Nanobody variants against fructose-6-phosphate aldolase

The target is fructose-6-phosphate aldolase from Cytophagales: MYIIKVKGKAKIPNYIQIRDENFVLVAYFRADRPMKNMEKFGLEGKEEALEALILGLPFGKLQKLEL

The starting binder is this nanobody, numbered sequentially along its chain: QVQLQESGGGLVQPGSSLRLSCAASGFTFSNYLMHWVRQAPGKGPEWVSGIDWRSDFINYATSVKGRFSISRDNPSKTLYLQMNSLRPEDSAVYYCARDDLHSARPSPMQRGYDYRGQGTQVTVSS

Computed backbone of the complex, before any changes:
């Protein structure tokens, strides 16, 4: 899976995109809120690690999601 | 206006190679993840390959992995697909598609592909 932090503009918050191996968008959520349905993505029990990763992500740079 | 123009298709024998090109205009090509998608008669669209704007991440459908190679040239705003060892099942109209990574709102579109060109026909026949 791939992850990118998208910079918000004006009153729009920053968002996270998660994409599968075909680059299909599979999750899209606010960077300052918990991800929903984490079990569906094999991320159950990794909530704090994901929060820490998101805080450190650069904007506009696609990265591999490895937790 | 966003434009995508595919070219390089043709009628070839099995085992042949073709190189497809997609000329982009009307948008900042270097900001977009790009895809190749194909459609055979009577079938739905099939994703073939995708490449991010820096060419750091490249992926292929299982059916073409090892035979096809995607690349891009950002200065010339061109996307490429090198197709080697072509098979009859590769016969389709090939489209390049723009992906939009920057959206401050959830997109209602399930696929996220933006098709603007006519496509280019590839026919592999013995």
């Amino acid at each position: 899976m791939y992850i990118i932090k998208v910079k918000g503009k004006a009153k729009i918050p920053n968002y996270i995109q998660i994409r599968d191996e075909n680059f299909v968008l599979v999750a899209y959520f606010r960077a300052d809120r918990p991800m929903k349905n984490m079990e569906k993505f094999g991320l159950e029990g990794k909530e704090e690690a994901l929060e820490a990763l998101i805080l450190g992500l650069p904007f506009g740079k696609l990265q591999k999601l490895e937790l | 206006q966003v434009q995508l123009q595919e070219s390089g298709g043709g009628l070839v024998q099995p085992g042949s190679s073709l190189r497809l090109s997609c000329a982009a205009s009307g948008f900042t090509f270097s900001n977009y993840l790009m895809h190749w998608v194909r459609q055979a008669p009577g079938k739905g669209p099939e994703w073939v390959s995708g490449i991010d704007w820096r060419s750091d991440f490249i992926n292929y459908a299982t059916s073409v992995k090892g035979r096809f190679s995607i690349s891009r040239d950002n200065p010339s705003k061109t996307l490429y697909l090198q197709m080697n060892s072509l098979r009859p099942e590769d016969s389709a109209v090939y489209y390049c598609a723009r992906d939009d990574l920057h959206s401050a709102r959830p997109s209602p579109m399930q696929r996220g592909y933006d098709y603007r060109g006519q496509g280019t026909q590839v026919t592999v026949s013995s």

Every structure and change in binding described here is predicted by computation rather than measured.

Binder Arg54, in CDR2, has no steady contact with the target. If we introduce R54D, should we expect the binder to improve?

Result: No, expect a decline. The variant cannot be placed confidently on the target, and the contacts do not explain why. The starting design remains the reference, the best so far and the basis for the next variant.

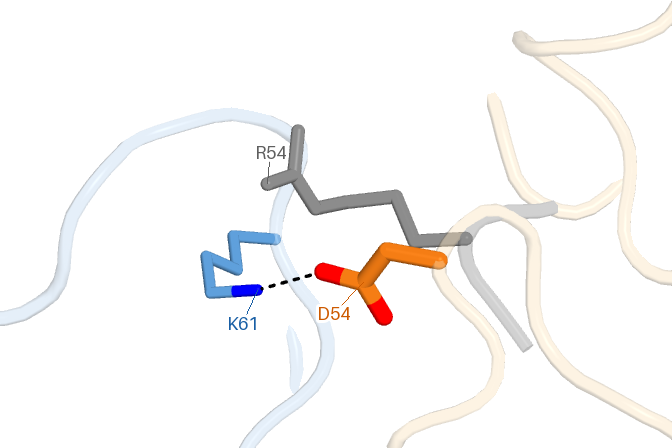
R54D beside target Lys61, with the old side chain gray, the new one orange and target residues blue. The close-ups each come from a single predicted structure, whose polar contacts are dashed; the discussion ignores those that don't recur across predictions.

Binder Trp53, in CDR2, rests against target Ile4, Lys61 and Leu62. With W53Q, would you call the binder stronger or weaker?

Result: Stronger, by prediction. Gln53 hydrogen-bonds to the backbone of target Gly60. Binder Asp52 also meets target Leu62, while binder Leu101 leaves target Arg19. A smaller polar side chain may suit this loop's backbone better than a bulky ring. W53Q joins the reference.

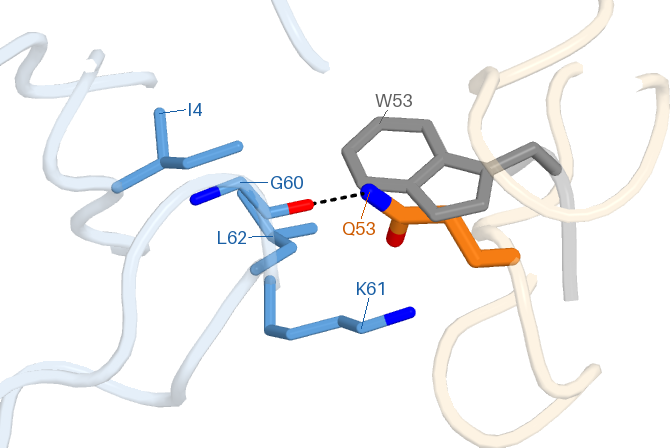
W53Q with target Ile4, Gly60, Lys61 and Leu62.

Binder Asn59, in CDR2, hydrogen-bonds to target Tyr2 and the Glu21 backbone, and lies against Glu21 and Phe23. Does N59Y undermine what the reference does well?

Result: Yes, it severely undermines predicted binding. No reliable pose emerges. Tyrosine is probably too large to reproduce the hydrogen bonds of the compact amide.

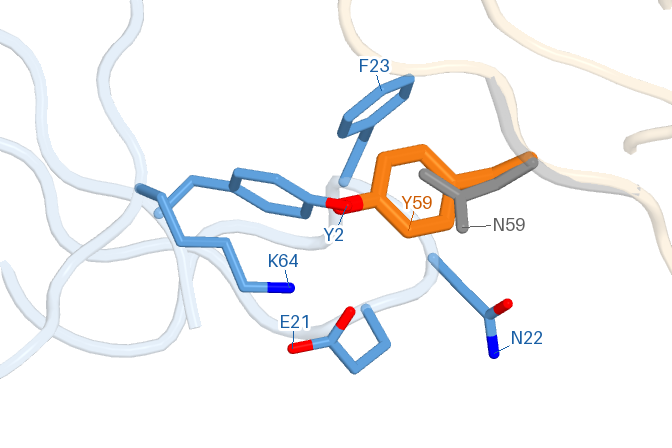
N59Y laid onto the reference pose, with target Tyr2, Glu21, Asn22 and Phe23.

Binder Asp99, in CDR3, forms a salt bridge with target Arg19. Should we expect an improvement from D99Q?

Result: No, a decline is expected. Gln99 hydrogen-bonds to the backbone of target Phe23 instead. Other CDR3 residues gain contacts with target Gln17 and Arg19, while binder Asp52 loses target Leu62. The gains apparently cannot replace the charge pair.

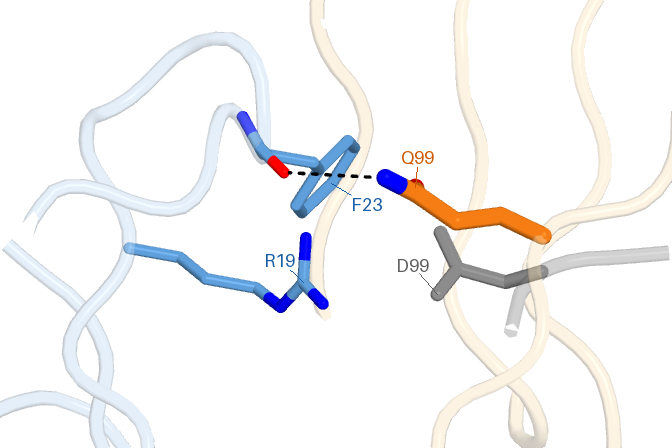
D99Q with target Arg19 and Phe23.

Binder Gly50, in CDR2, only grazes target Phe23. Would G50D make a stronger or weaker binder?

Result: Much weaker in the prediction, with no dependable placement on the target. Glycine has no side chain, so aspartate may crowd the target's ring while forcing a charge into nonpolar surroundings.

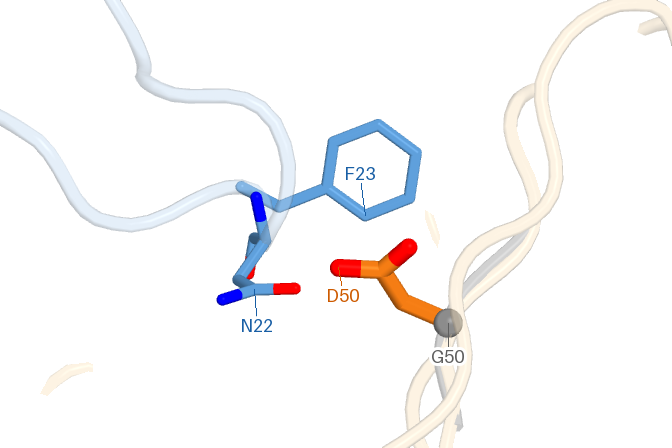
G50D laid onto the reference pose, with target Asn22 and Phe23.

Binder Phe57, in CDR2, nestles among target Tyr2, Phe23, Leu62, Gln63 and Lys64. In CDR3, the backbone of binder Ala104 hydrogen-bonds to target Tyr28. Do F57R and A104I together undermine the reference?

Result: Yes, predicted binding falls sharply, and the pose is uncertain. Putting a charge in place of a well-surrounded ring is a plausible cause, but the two mutations cannot be judged separately.

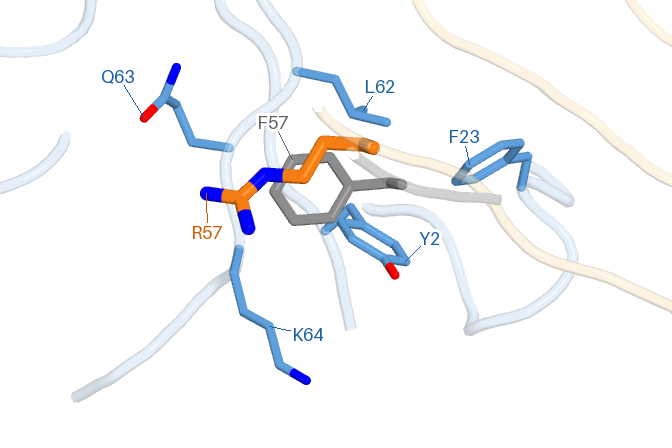
F57R with target Tyr2, Phe23, Leu62, Gln63 and Lys64.

F57W alone keeps an aromatic ring at the binder position that touches those same five target residues. Should we expect the binder to improve?

Result: No, expect a steep decline. The variant finds no convincing pose. Being aromatic is evidently not enough, and the larger double ring may not fit where phenylalanine does.

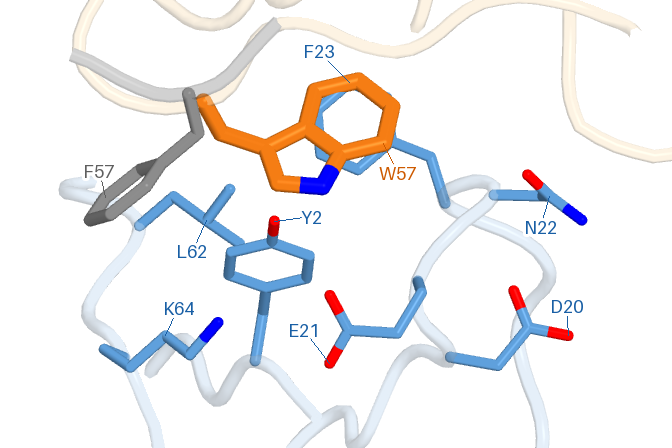
F57W laid onto the reference pose, with target residues including Tyr2, Phe23, Leu62 and Lys64.

Binder His35, in CDR1, touches target Phe23, as does binder Phe57. If H35M and F57L are made together, is the binder stronger or weaker?

Result: Weaker, as modelled. Met35 has no lasting contact, and Leu57 keeps only target Tyr2, Leu62 and Gln63. Binder Asn59 loses its hydrogen bond to target Tyr2, though framework Trp47 gains one to the target's Asn22 backbone. Losing two rings around target Phe23 may be the cost, but neither mutation is isolated.

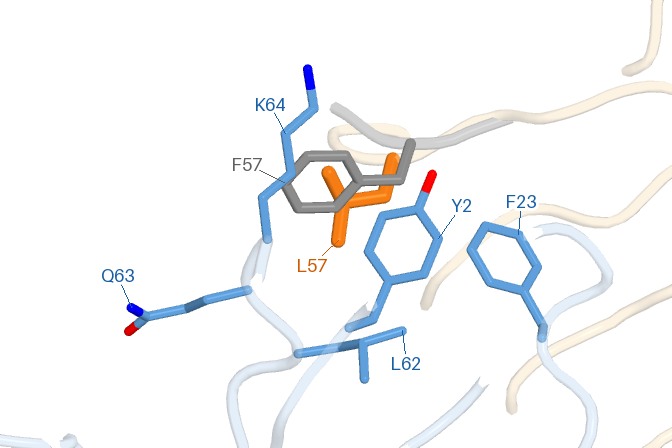
F57L with target Tyr2, Phe23, Leu62, Gln63 and Lys64.

N59D keeps the size of binder Asn59 but puts a charge where the amide bonds to target Tyr2 and the Glu21 backbone. Does it undermine the reference?

Result: Yes, predicted binding suffers badly, with no trustworthy pose. Aspartate lacks the amide's hydrogen-bond donor and may repel target Glu21. Taken with N59Y, this suggests that both size and bonding pattern matter here.

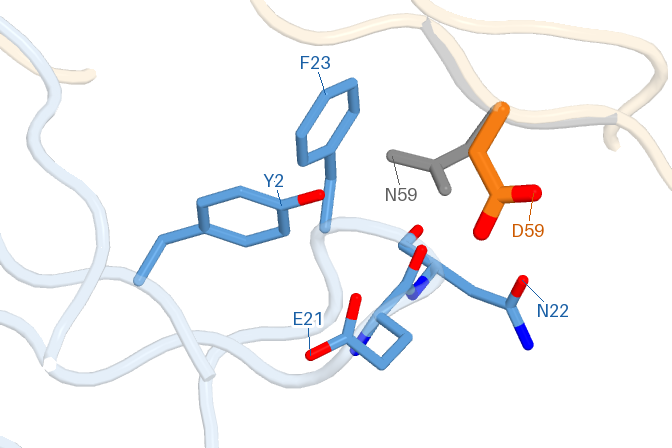
N59D laid onto the reference pose, with target Tyr2, Glu21, Asn22 and Phe23.

Binder Arg111, in CDR3, hydrogen-bonds to the backbone of target Asn22 and leans on target Val24. If we introduce R111S, should we expect an improvement?

Result: No, expect a decline. Ser111 makes no consistent contact, probably because it is too short to reach either partner.

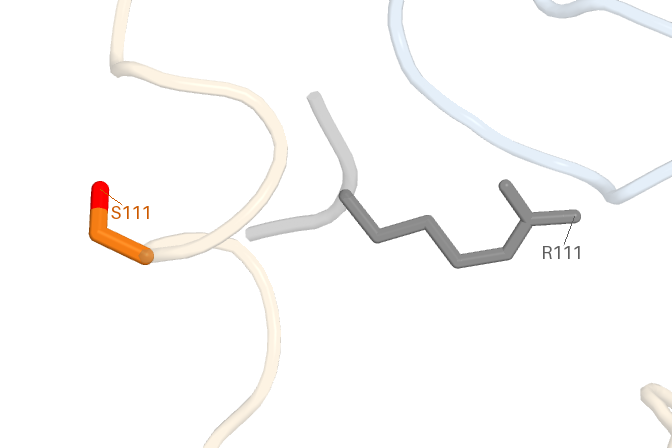
R111S, with the earlier binder laid onto the new pose.

R111G removes the binder side chain that reaches target Asn22 and Val24 altogether. Would you call this binder stronger or weaker?

Result: Weaker, by prediction. Gly111 holds neither contact. As with serine, lost reach is the likely reason, and glycine may also loosen the loop.

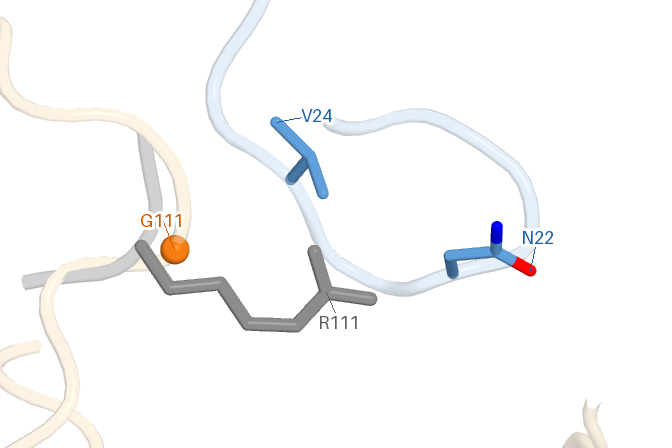
R111G with target Asn22 and Val24.

Binder Gln110, in CDR3, just brushes target Val24. Does Q110L undermine what the reference does well?

Result: Yes, it lowers predicted binding. Although leucine is nonpolar like valine, it settles against nothing on the target. So small a change in contacts leaves the decline unexplained.

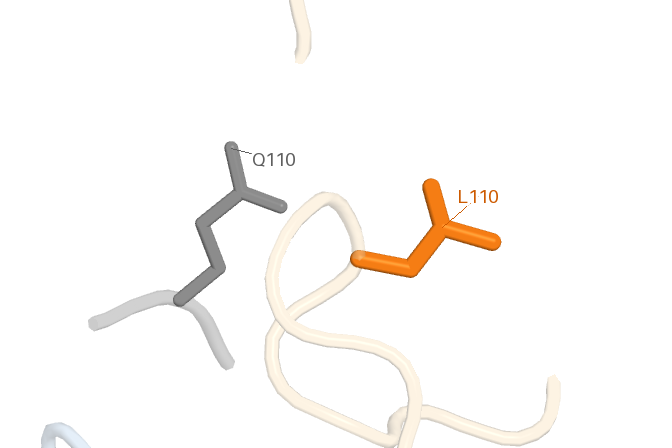
Q110L, with the earlier binder laid onto the new pose.

R111Q puts a fairly long, neutral, polar side chain where binder Arg111 meets target Asn22 and Val24. Should we expect the binder to improve?

Result: No, a decline is expected. Gln111 still touches target Val24, but bonds to the backbone of target Leu25 instead of Asn22. All three replacements lose the Asn22 bond and the positive charge, so either may matter.

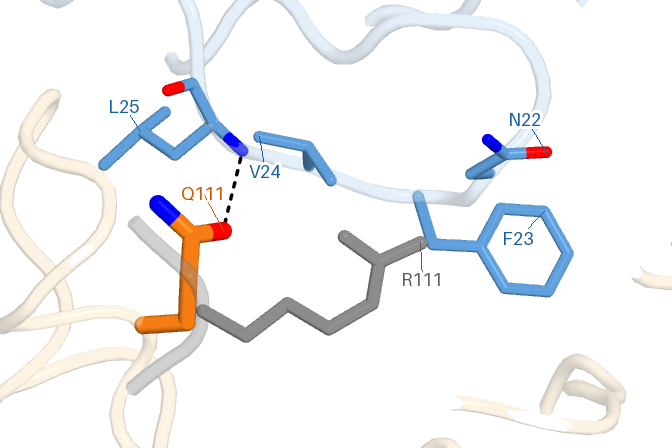
R111Q with target Asn22, Phe23, Val24 and Leu25.

In CDR3, binder Asp100 skims target Gln17 and Arg19, and binder Leu101 sits against target Ile4. Would D100Y with L101I give a stronger or weaker binder?

Result: Stronger, as modelled. Tyr100 lightly touches target Gln17, Arg19 and Leu25. Ile101 keeps target Ile4, and its backbone hydrogen-bonds to Gln17. Binder His102 now meets target Gly60, and binder Met109 forms a backbone-to-backbone hydrogen bond with target Leu25. The whole loop may be better seated, though neither mutation can take the credit alone. Both join W53Q in the reference.

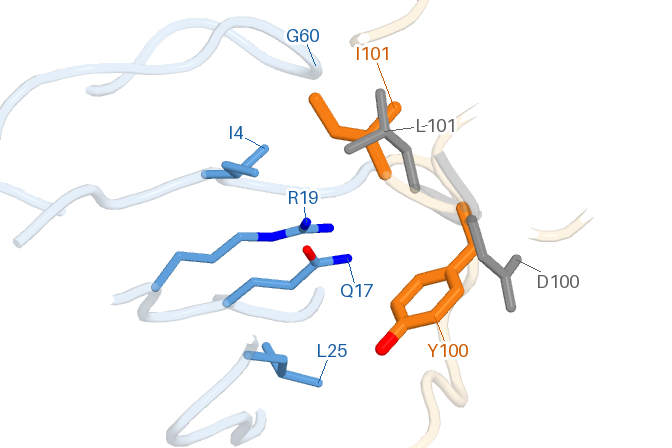
D100Y and L101I with target Ile4, Gln17, Arg19, Leu25 and Gly60.

In this reference, binder Ala104 rests on target Ile12. Does A104G undermine the design?

Result: Yes, the predicted loss is large. Gly104 makes only glancing contacts, including target Ile12, Pro13 and Tyr15. Binder Leu33 and His102 leave target Leu62 and Gly60, respectively, and binder Ile101 loses its bond to target Gln17. Alanine's methyl group may both anchor and stiffen CDR3.

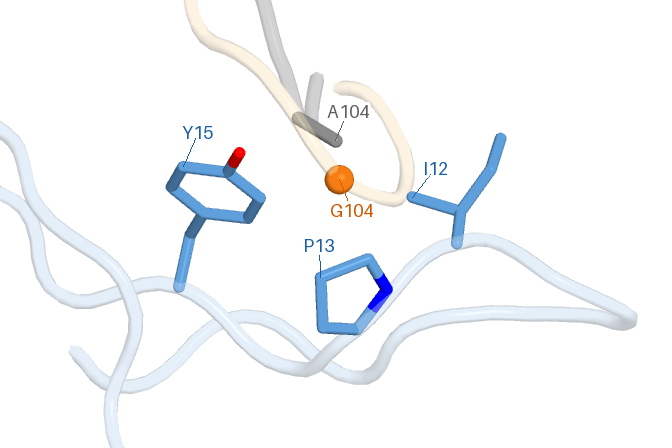
A104G with target Ile12, Pro13 and Tyr15.

Binder Arg54 now lies close to target Lys61, another positive charge. If we introduce R54D into this reference, should we expect an improvement?

Result: Yes, improvement is expected. Asp54 forms a salt bridge with target Lys61, while binder Asn59 gains a hydrogen bond to target Asn22 and loses contact with Phe23. Attraction probably replaces repulsion. The same mutation hurts the starting design, where position 54 has no steady partner, so its value seems to depend on the intervening mutations. R54D is carried forward.

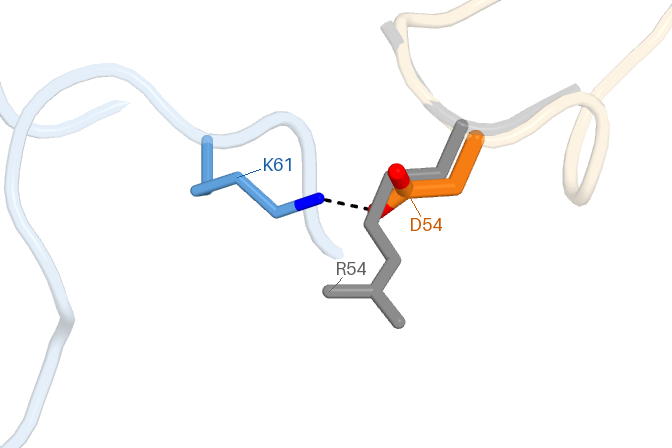
R54D with target Lys61.

Binder Phe57 now contacts target Tyr2, Phe23, Leu62 and Lys64, while binder Ser103, in CDR3, grazes target Val6, Gln17 and Tyr28. With F57S and S103R, is the binder stronger or weaker?

Result: Far weaker, by prediction. Neither new residue keeps a steady contact, and the pose shifts. Binder Asn59 loses its bond to target Asn22, and binder His102 leaves target Gly60. Loss of the ring is a likely contributor, given the other Phe57 variants, but S103R may share the blame.

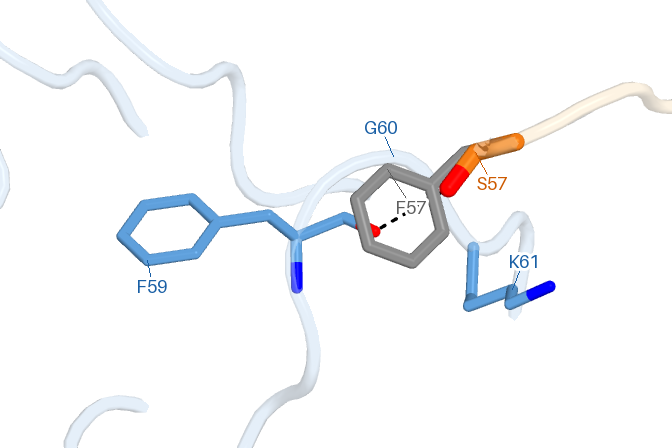
F57S, with the earlier binder laid onto the new pose, beside target Phe59, Gly60 and Lys61.

Binder Asp52, in CDR2, lies against target Leu62. Does the nonpolar replacement D52V undermine the reference?

Result: Yes, it greatly weakens predicted binding. Val52 touches both Phe23 and Leu62 on the target, but binder Leu33 and Phe57 lose their hold on Leu62. The branched side chain may gain its own contact at its neighbors' expense.

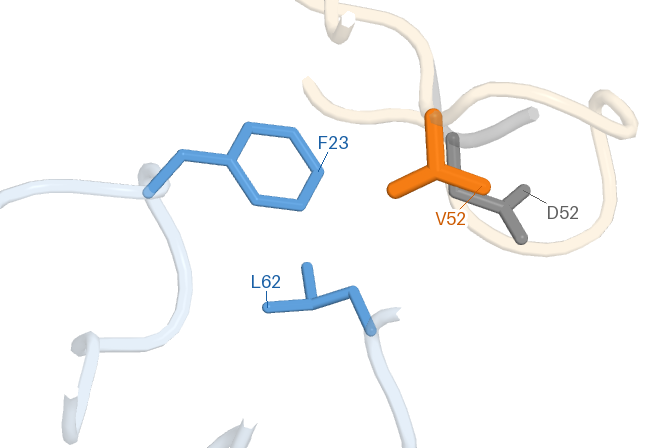
D52V with target Phe23 and Leu62.

The best design carries W53Q, R54D, D100Y and L101I, and has a confidently modelled interface. It is predicted to bind far better than the start: QVQLQESGGGLVQPGSSLRLSCAASGFTFSNYLMHWVRQAPGKGPEWVSGIDQDSDFINYATSVKGRFSISRDNPSKTLYLQMNSLRPEDSAVYYCARDYIHSARPSPMQRGYDYRGQGTQVTVSS

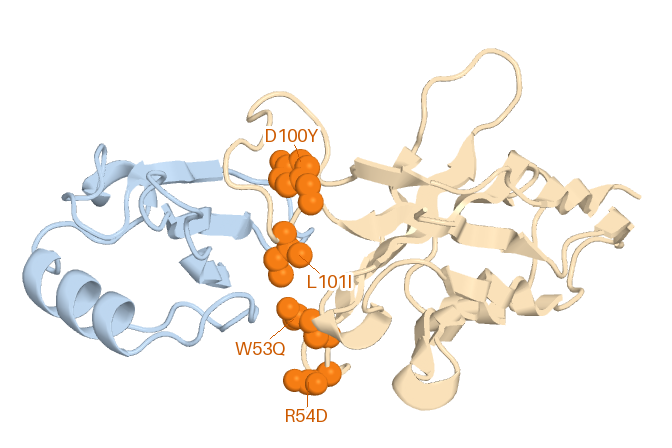
The final complex, with the target pale blue, the binder pale orange and side chains that differ from the start as orange spheres.

The predictions favor a binder that surrounds target Phe23 and Leu62 with closely fitting side chains. Binder Leu33 and Phe57 touch both, His35 and Trp47 add rings against Phe23, and Asp52 borders Leu62. Around this center, they favor matched polar partners: binder Gln53 for the target backbone at Gly60 and Leu62, binder Asn59 for target Glu21 and Asn22, and aspartates at binder positions 99 and 54 for target Arg19 and Lys61. Asp54 helps only in the design that already has the other three mutations.

In the binder's CDR3, the predictions favor Tyr100 together with Ile101, which rests on target Ile4, along with Ala104 and Pro106 beside target Tyr28. They also prefer Gln110 and Arg111 to the replacements tried, although neither is among the final design's main contacts. They argue against replacing binder Phe57 or Asn59, neutralizing Asp99, or placing aspartate at 50, valine at 52 or glycine at 104.